The target is a YozE SAM-like domain-containing protein from Amnibacterium.

Target sequence: MATLTFPEWLSEQQDRGDEVAAFAKEVAHLTDFPESGGKAIYDGYFETALPALRTVFERAWEEFAAHPEPSAS

Starting nanobody, numbered sequentially along the chain: QVQLVESGGGLVQAGDSLTLSCAASGRTISDFYMGWFRQHPGKEREFVASISPTGAFTYYADSVKGRFTISRDDVKNMVYLQMNSLKPEDTAVYYCAAQGGSILTVEVENYQYWGQGTQVTVSS

Co-folded model of the target and the binder:
Amino acid sequence: MATLTFPEWLSEQQDRGDEVAAFAKEVAHLTDFPESGGKAIYDGYFETALPALRTVFERAWEEFAAHPEPSAS
Amino acid sequence: QVQLVESGGGLVQAGDSLTLSCAASGRTISDFYMGWFRQHPGKEREFVASISPTGAFTYYADSVKGRFTISRDDVKNMVYLQMNSLKPEDTAVYYCAAQGGSILTVEVENYQYWGQGTQVTVSS
């Protein structure tokens, strides 16, 4: 089965009406956002981020980690 | 290259309101985290407020929370700081700053572009 990276999964969340969608739109403005990796890579990226962004990142990551993988076609 | 120019500073009485403006030129600010910092006499610059590129995320220093509001107008390429209920301890030079391409921090050294500053003086 194909595995989405965190940025790929995030890009699919932009049309929700919640703070994860707002976060996904903000990530699209970042030129240095890691293209793939485990949570530790993103924990490092957000280490110095604003507290509100870190909080939403944690929620988004939790949803990503629990999200069913798309089926390979 | 982004150039930032602050305006709207001045002398006011405690309890008054002021709106600071930051005019950007050279590039649009639509991809930038924008922030306001201030520097009290003899002190280092300190973080005041920031706003994300979409405007969805704002953050304020505890000392100004509830009194100051940051906003942006990407069509006019402007950033604003509405300052209400001003106190003498808000007296400082206020700087507009911009950071692009990376996640926003409150650290001075992570902002790439700075204005010249505008003086705000609040008398009791």

All structures and binding effects described here are computed rather than measured.

## Mutant 1: Y59->W

Binder Y59, in CDR2, rests against target L50 and P51. After Y59->W, the binder is predicted to bind about as before. Tryptophan covers the same residues, so its larger ring apparently adds little. The starting design remains the template, the best design so far.

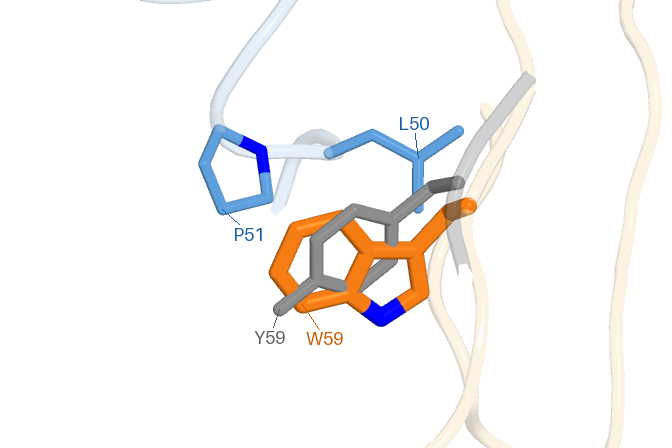
Y59->W beside target L50 and P51, with the old side chain gray, the new one orange and target residues blue. Throughout, dashed lines are the polar contacts of just the one model drawn; the description keeps to bonds found in a majority of the models.

## Mutant 2: T54->N/Y59->W/L104->G

In CDR2, T54 hydrogen-bonds to target E26 and Y59 covers target L50 and P51; CDR3 residue L104 also meets L50. The predicted effect on affinity is beneficial, and this mutant becomes the template.

N54 keeps the backbone bond to E26, and W59 retains the tyrosine's partners. G104 forms a backbone-to-backbone hydrogen bond with L50, against which binder Y33 and S50 now settle. Removing the leucine may allow a closer approach, although its contribution is not isolated.

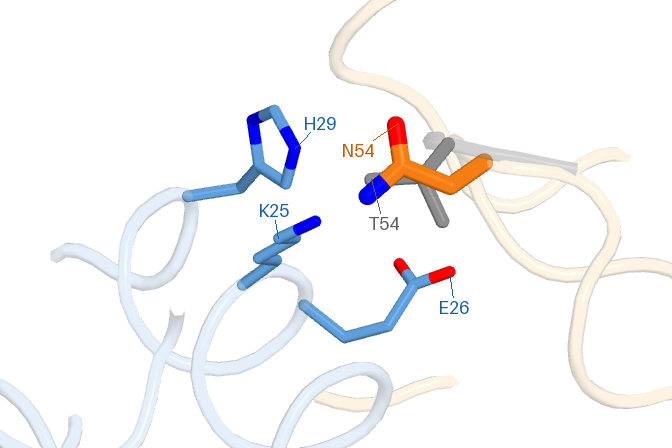
T54->N beside target K25, E26 and H29.

## Mutant 3: F57->M/G101->W

CDR2 residue F57 lies against the target's helical A22, F23, E26, A52, L53 and V56, while G101 in CDR3 bonds through its backbone to target T31. Upon mutation, the complex is predicted to form far less readily. No reliable binding geometry emerges. Losing the ring from a largely hydrophobic patch or crowding the glycine site could each be responsible.

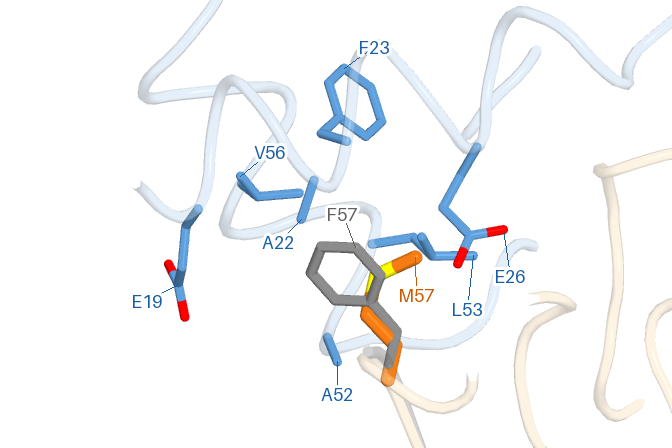
F57->M, overlaid on the template's pose, near target A22, F23, E26, L53 and V56.

## Mutant 4: V108->A

V108, in CDR3, has no lasting contact with the target. With alanine in place, the binder is expected to bind better, and the mutation is carried forward. A108 also lacks a steady partner, but the backbones of binder G55 and A56 now hydrogen-bond to target E26. The contacts do not explain how the change reaches CDR2.

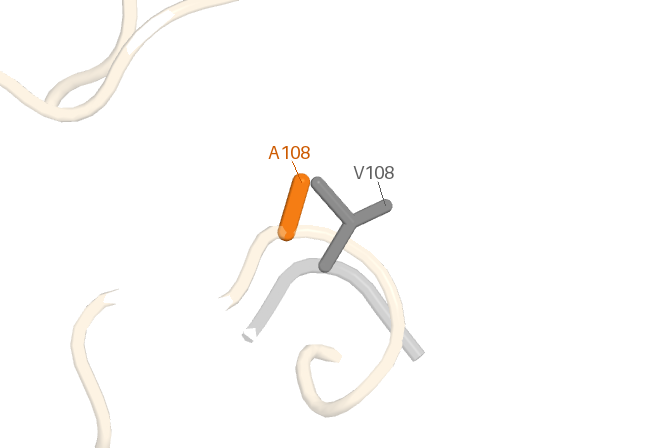
V108->A, with no target residue close enough to draw.

## Mutant 5: S102->G/N110->L

Within CDR3, S102 hydrogen-bonds to target D32, whereas N110 has no stable target contact. Predicted binding with this pair worsens sharply.

Both new residues only graze the target. Binder Y33 and T105 gain hydrogen bonds to target E26 and T48, respectively, while CDR2 loses contacts with target E26 and H29. That loosening may account for the decline.

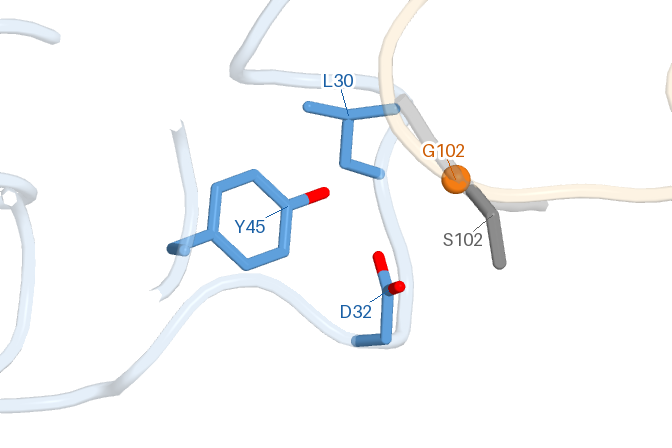
S102->G beside target L30, D32 and Y45.

## Mutant 6: S102->G/E107->R/N110->L

The same pair is joined by a mutation at E107, a CDR3 residue without a steady target partner. After these changes, the modelled binder binds much more loosely. R107 reaches target T48 and binder Y33 again bonds to target E26, but binder S52 and N54 lose their packing there, and binder D31 loses its bond to target H29. The gains apparently cannot compensate.

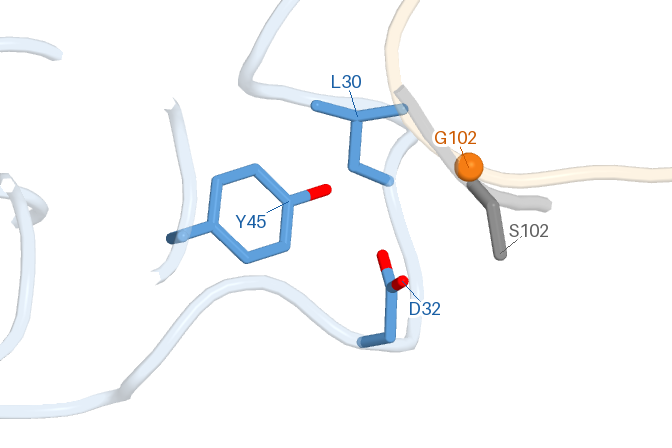
S102->G in the triple mutant, near target L30, D32 and Y45.

## Mutant 7: S30->K/S102->G/N110->L

Here the pair accompanies a CDR1 mutation at S30, which brushes target H29. The computed effect on affinity is strongly detrimental. K30 finds no steady partner, and CDR2 again sheds contacts with target E26 and H29, which points toward the shared mutations.

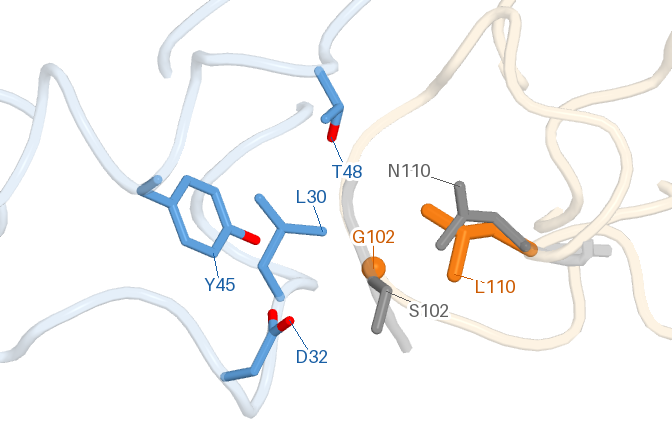
S102->G/N110->L with target L30, D32, Y45 and T48.

## Mutant 8: N110->L

Binder N110, which lacks a lasting target contact, now changes alone. Upon N110->L, the complex is expected to form about as readily, and the template stands. L110 leans on target T48, while binder T105 trades packing there for a hydrogen bond to its backbone. Leucine alone therefore seems not to explain the preceding losses.

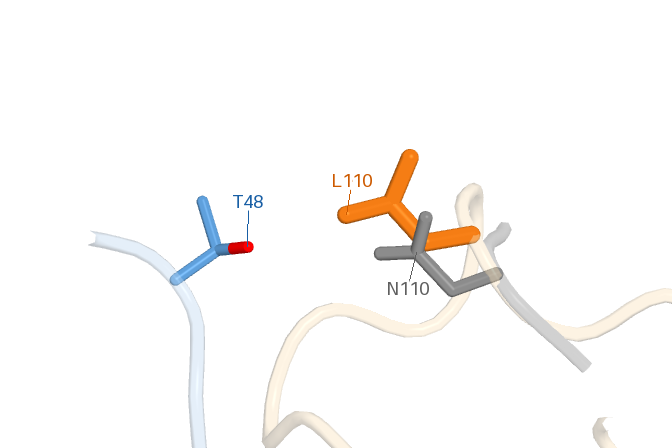
N110->L beside target T48.

## Mutant 9: S102->G/E107->R

This mutant removes the serine that bonds to target D32 and reverses the charge of the binder's unengaged E107. With both mutations in place, predicted binding is far worse. R107 meets target T48, binder Y33 bonds to target E26, and CDR2 loosens again. S102->G is the common factor and appears costly in this template.

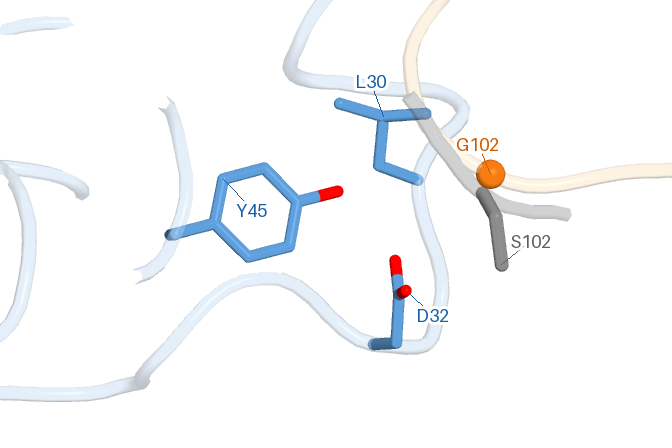
S102->G near target L30, D32 and Y45.

## Mutant 10: S102->G/I103->V

Next to binder S102, I103 nestles among target L30, Y45, F46, A49 and L53, with a backbone hydrogen bond to Y45. Modelled binding with the two mutations worsens. The bond to target D32 disappears, V103 loses L53 and the Y45 bond, and binder G101 releases target T31. Valine may underfill the pocket, but its effect cannot be separated from the glycine's.

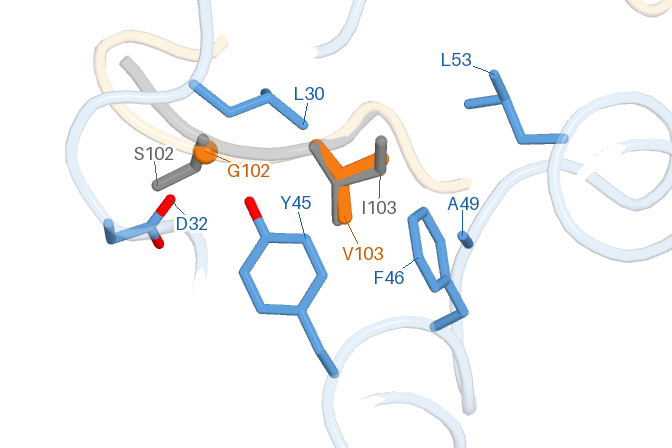
S102->G/I103->V among target L30, D32, Y45, F46, A49 and L53.

## Mutant 11: G55->D/I103->V/G104->E

Binder G55 and G104 bond through their backbones to target E26 and L50, respectively, and I103 fills the hydrophobic pocket. After these mutations, the binder is predicted to bind much more loosely and cannot be placed reliably. Aspartate may repel E26, and glutamate may fit poorly beside nonpolar L50.

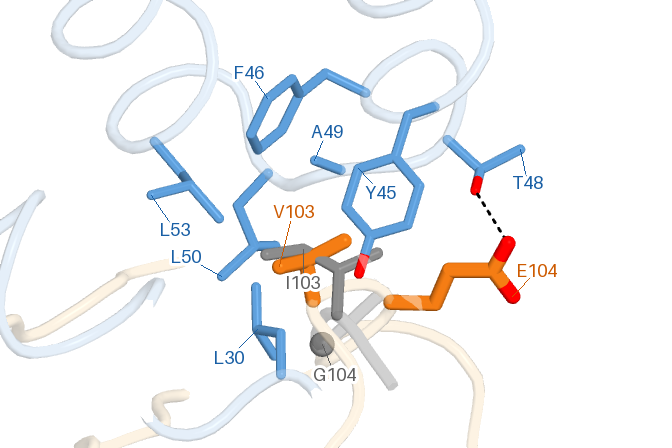
I103->V/G104->E near target Y45, F46, A49, L50 and L53.

## Mutant 12: D31->E/Y33->I

In CDR1, D31 hydrogen-bonds to target H29, and Y33 lies against target L50 and L53. The expected effect on affinity is severely detrimental. The binding geometry is uncertain, but the longer acid might misalign with H29, or isoleucine might fall short of the leucines.

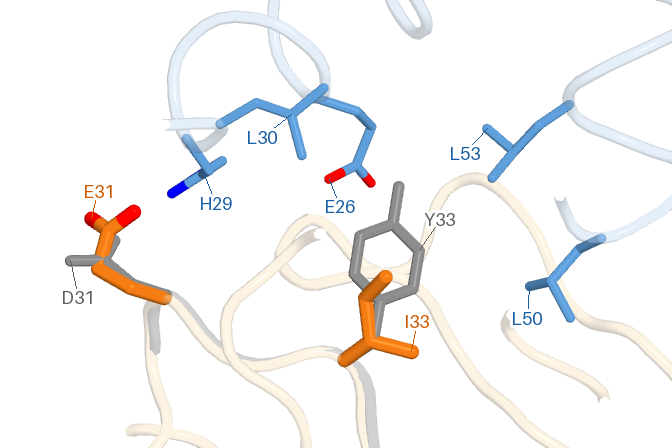
D31->E/Y33->I, overlaid on the template's pose, with target E26, H29, L30, L50 and L53.

## Mutant 13: S52->I/P53->D

In CDR2, S52 hydrogen-bonds to target E26 and P53 rests on target H29. Upon their replacement, the modelled complex forms far less readily, with no dependable arrangement. Isoleucine lacks the hydroxyl and aspartate brings negative charge near E26; either could disrupt this site.

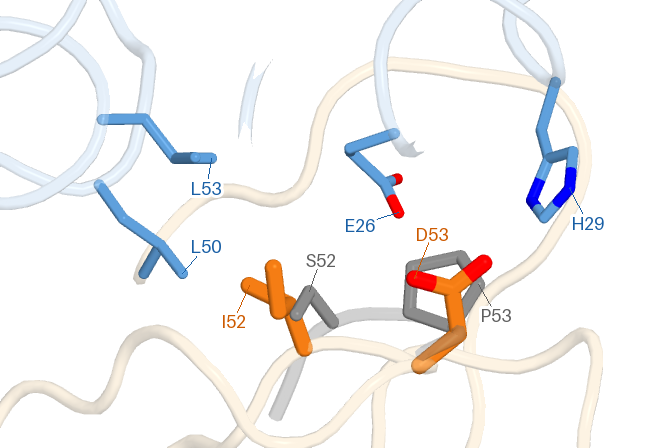
S52->I/P53->D with target E26, H29, L50 and L53.

## Mutant 14: I103->F/G104->R

Binder I103 occupies the pocket at target Y45 and F46, and G104 pairs with the backbone of target L50. With these larger residues in place, the binder is expected to bind far worse. Its position is unresolved, so overcrowding is only a plausible explanation.

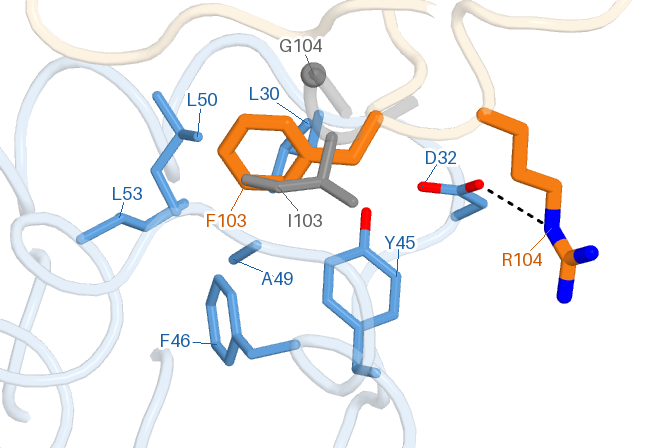
I103->F/G104->R near target L30, Y45, F46, L50 and L53.

## Mutant 15: N54->L/G55->A/G104->N

Binder N54 hydrogen-bonds to target K25, E26 and H29, while G55 and G104 make backbone bonds to target E26 and L50. Predicted binding with this set worsens greatly, and no trustworthy complex results. Leucine cannot make asparagine's side-chain bonds, and replacing the glycines may strain both loops.

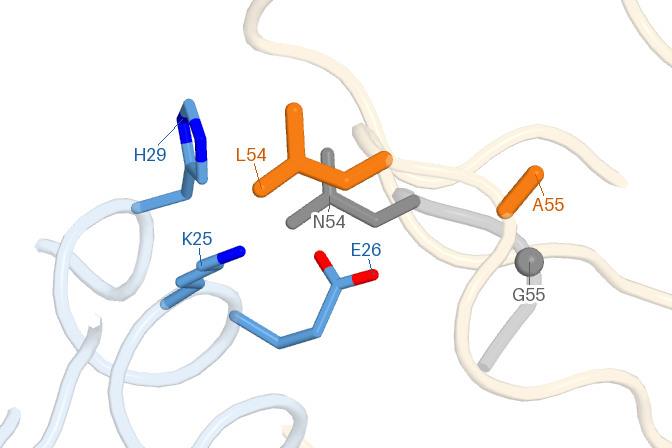
N54->L/G55->A beside target K25, E26 and H29.

## Mutant 16: Y33->F/S102->G

Binder Y33 contacts target L50 and L53, and S102 bonds to target D32. After Y33->F/S102->G, the binder is predicted to bind more tightly, and this mutant becomes the template.

G102 gives up the D32 bond, but F33 adds target L30 to its contacts, and binder D31 now also presses against target H29. Phenylalanine plausibly suits these leucines better. It also cannot form the bond to target E26 seen in several, though not all, weaker S102->G mutants. The glycine's effect may thus depend on context, although Y33->F is not tested alone.

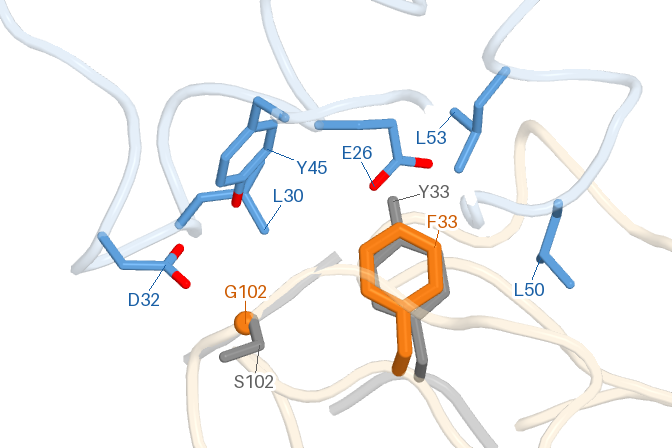
Y33->F/S102->G with target E26, L30, D32, Y45, L50 and L53.

## Mutant 17: W59->F/G102->N/V106->W

Binder W59 covers target L50 and P51. In CDR3, G102 skims target L30, D32 and Y45, and V106 brushes target T48 and L50. The predicted effect on affinity is strongly detrimental. No credible placement is found; added bulk in CDR3 is one possible cause.

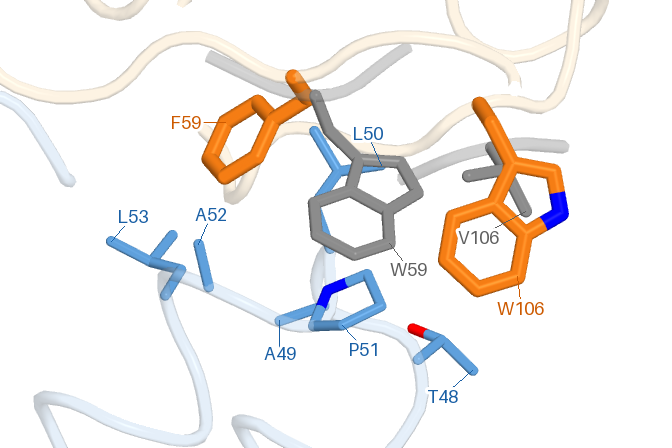
W59->F/V106->W near target T48, L50 and P51.

## Mutant 18: N54->Y/G55->R/G104->F

Binder N54 bonds to target E26 and H29, G55 to target E26, and G104 to target L50. Upon mutation, the complex is expected to form much less readily, and the template is retained. The new contacts cannot be assigned, but large side chains probably obstruct these close backbone approaches.

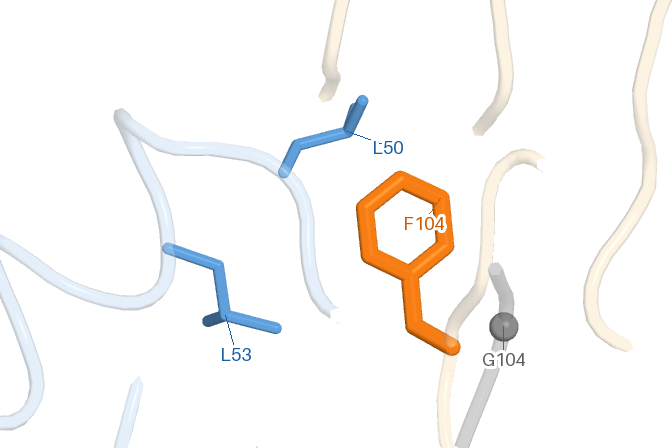
G104->F beside target L50 and L53.

## The final design

The best design overall is mutant 16, which carries Y33->F/T54->N/Y59->W/S102->G/L104->G/V108->A and is predicted to bind far better than the starting nanobody.

Final sequence: QVQLVESGGGLVQAGDSLTLSCAASGRTISDFFMGWFRQHPGKEREFVASISPNGAFTWYADSVKGRFTISRDDVKNMVYLQMNSLKPEDTAVYYCAAQGGGIGTVEAENYQYWGQGTQVTVSS

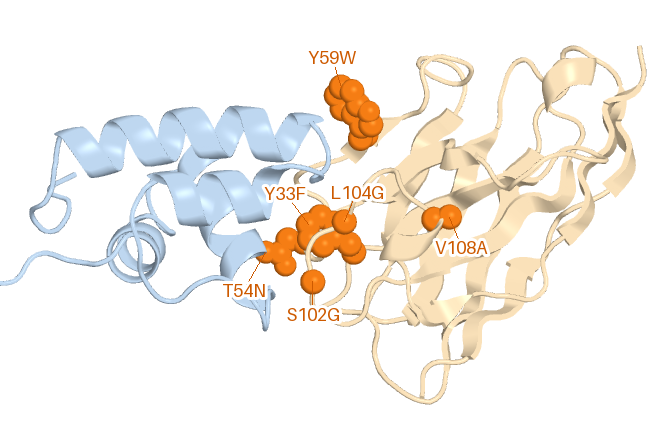
The final complex, with the target pale blue, the binder pale orange and side chains that differ from the start as orange spheres.

## What the target asks of a binder

The predictions favor hydrophobic side chains of matching size: phenylalanine at binder position 57 against the target helices, phenylalanine at 33 against target L30, L50 and L53, isoleucine at 103 beside target Y45 and F46, and tyrosine or tryptophan at 59 over target L50 and P51.

Around target E26 and H29, they favor the compact polar side chains of binder D31, S52 and N54, supported by P53. Glycines at binder positions 55, 101 and 104 supply backbone hydrogen bonds, and alanine at 108 appears to help indirectly.

They disfavor combinations that add bulk or charge at those glycines, strip CDR2 of its hydrogen-bonding groups, remove the rings at 33 or 57, or introduce G102 while Y33 remains. Because these losses come from combined mutations, each position's share is uncertain.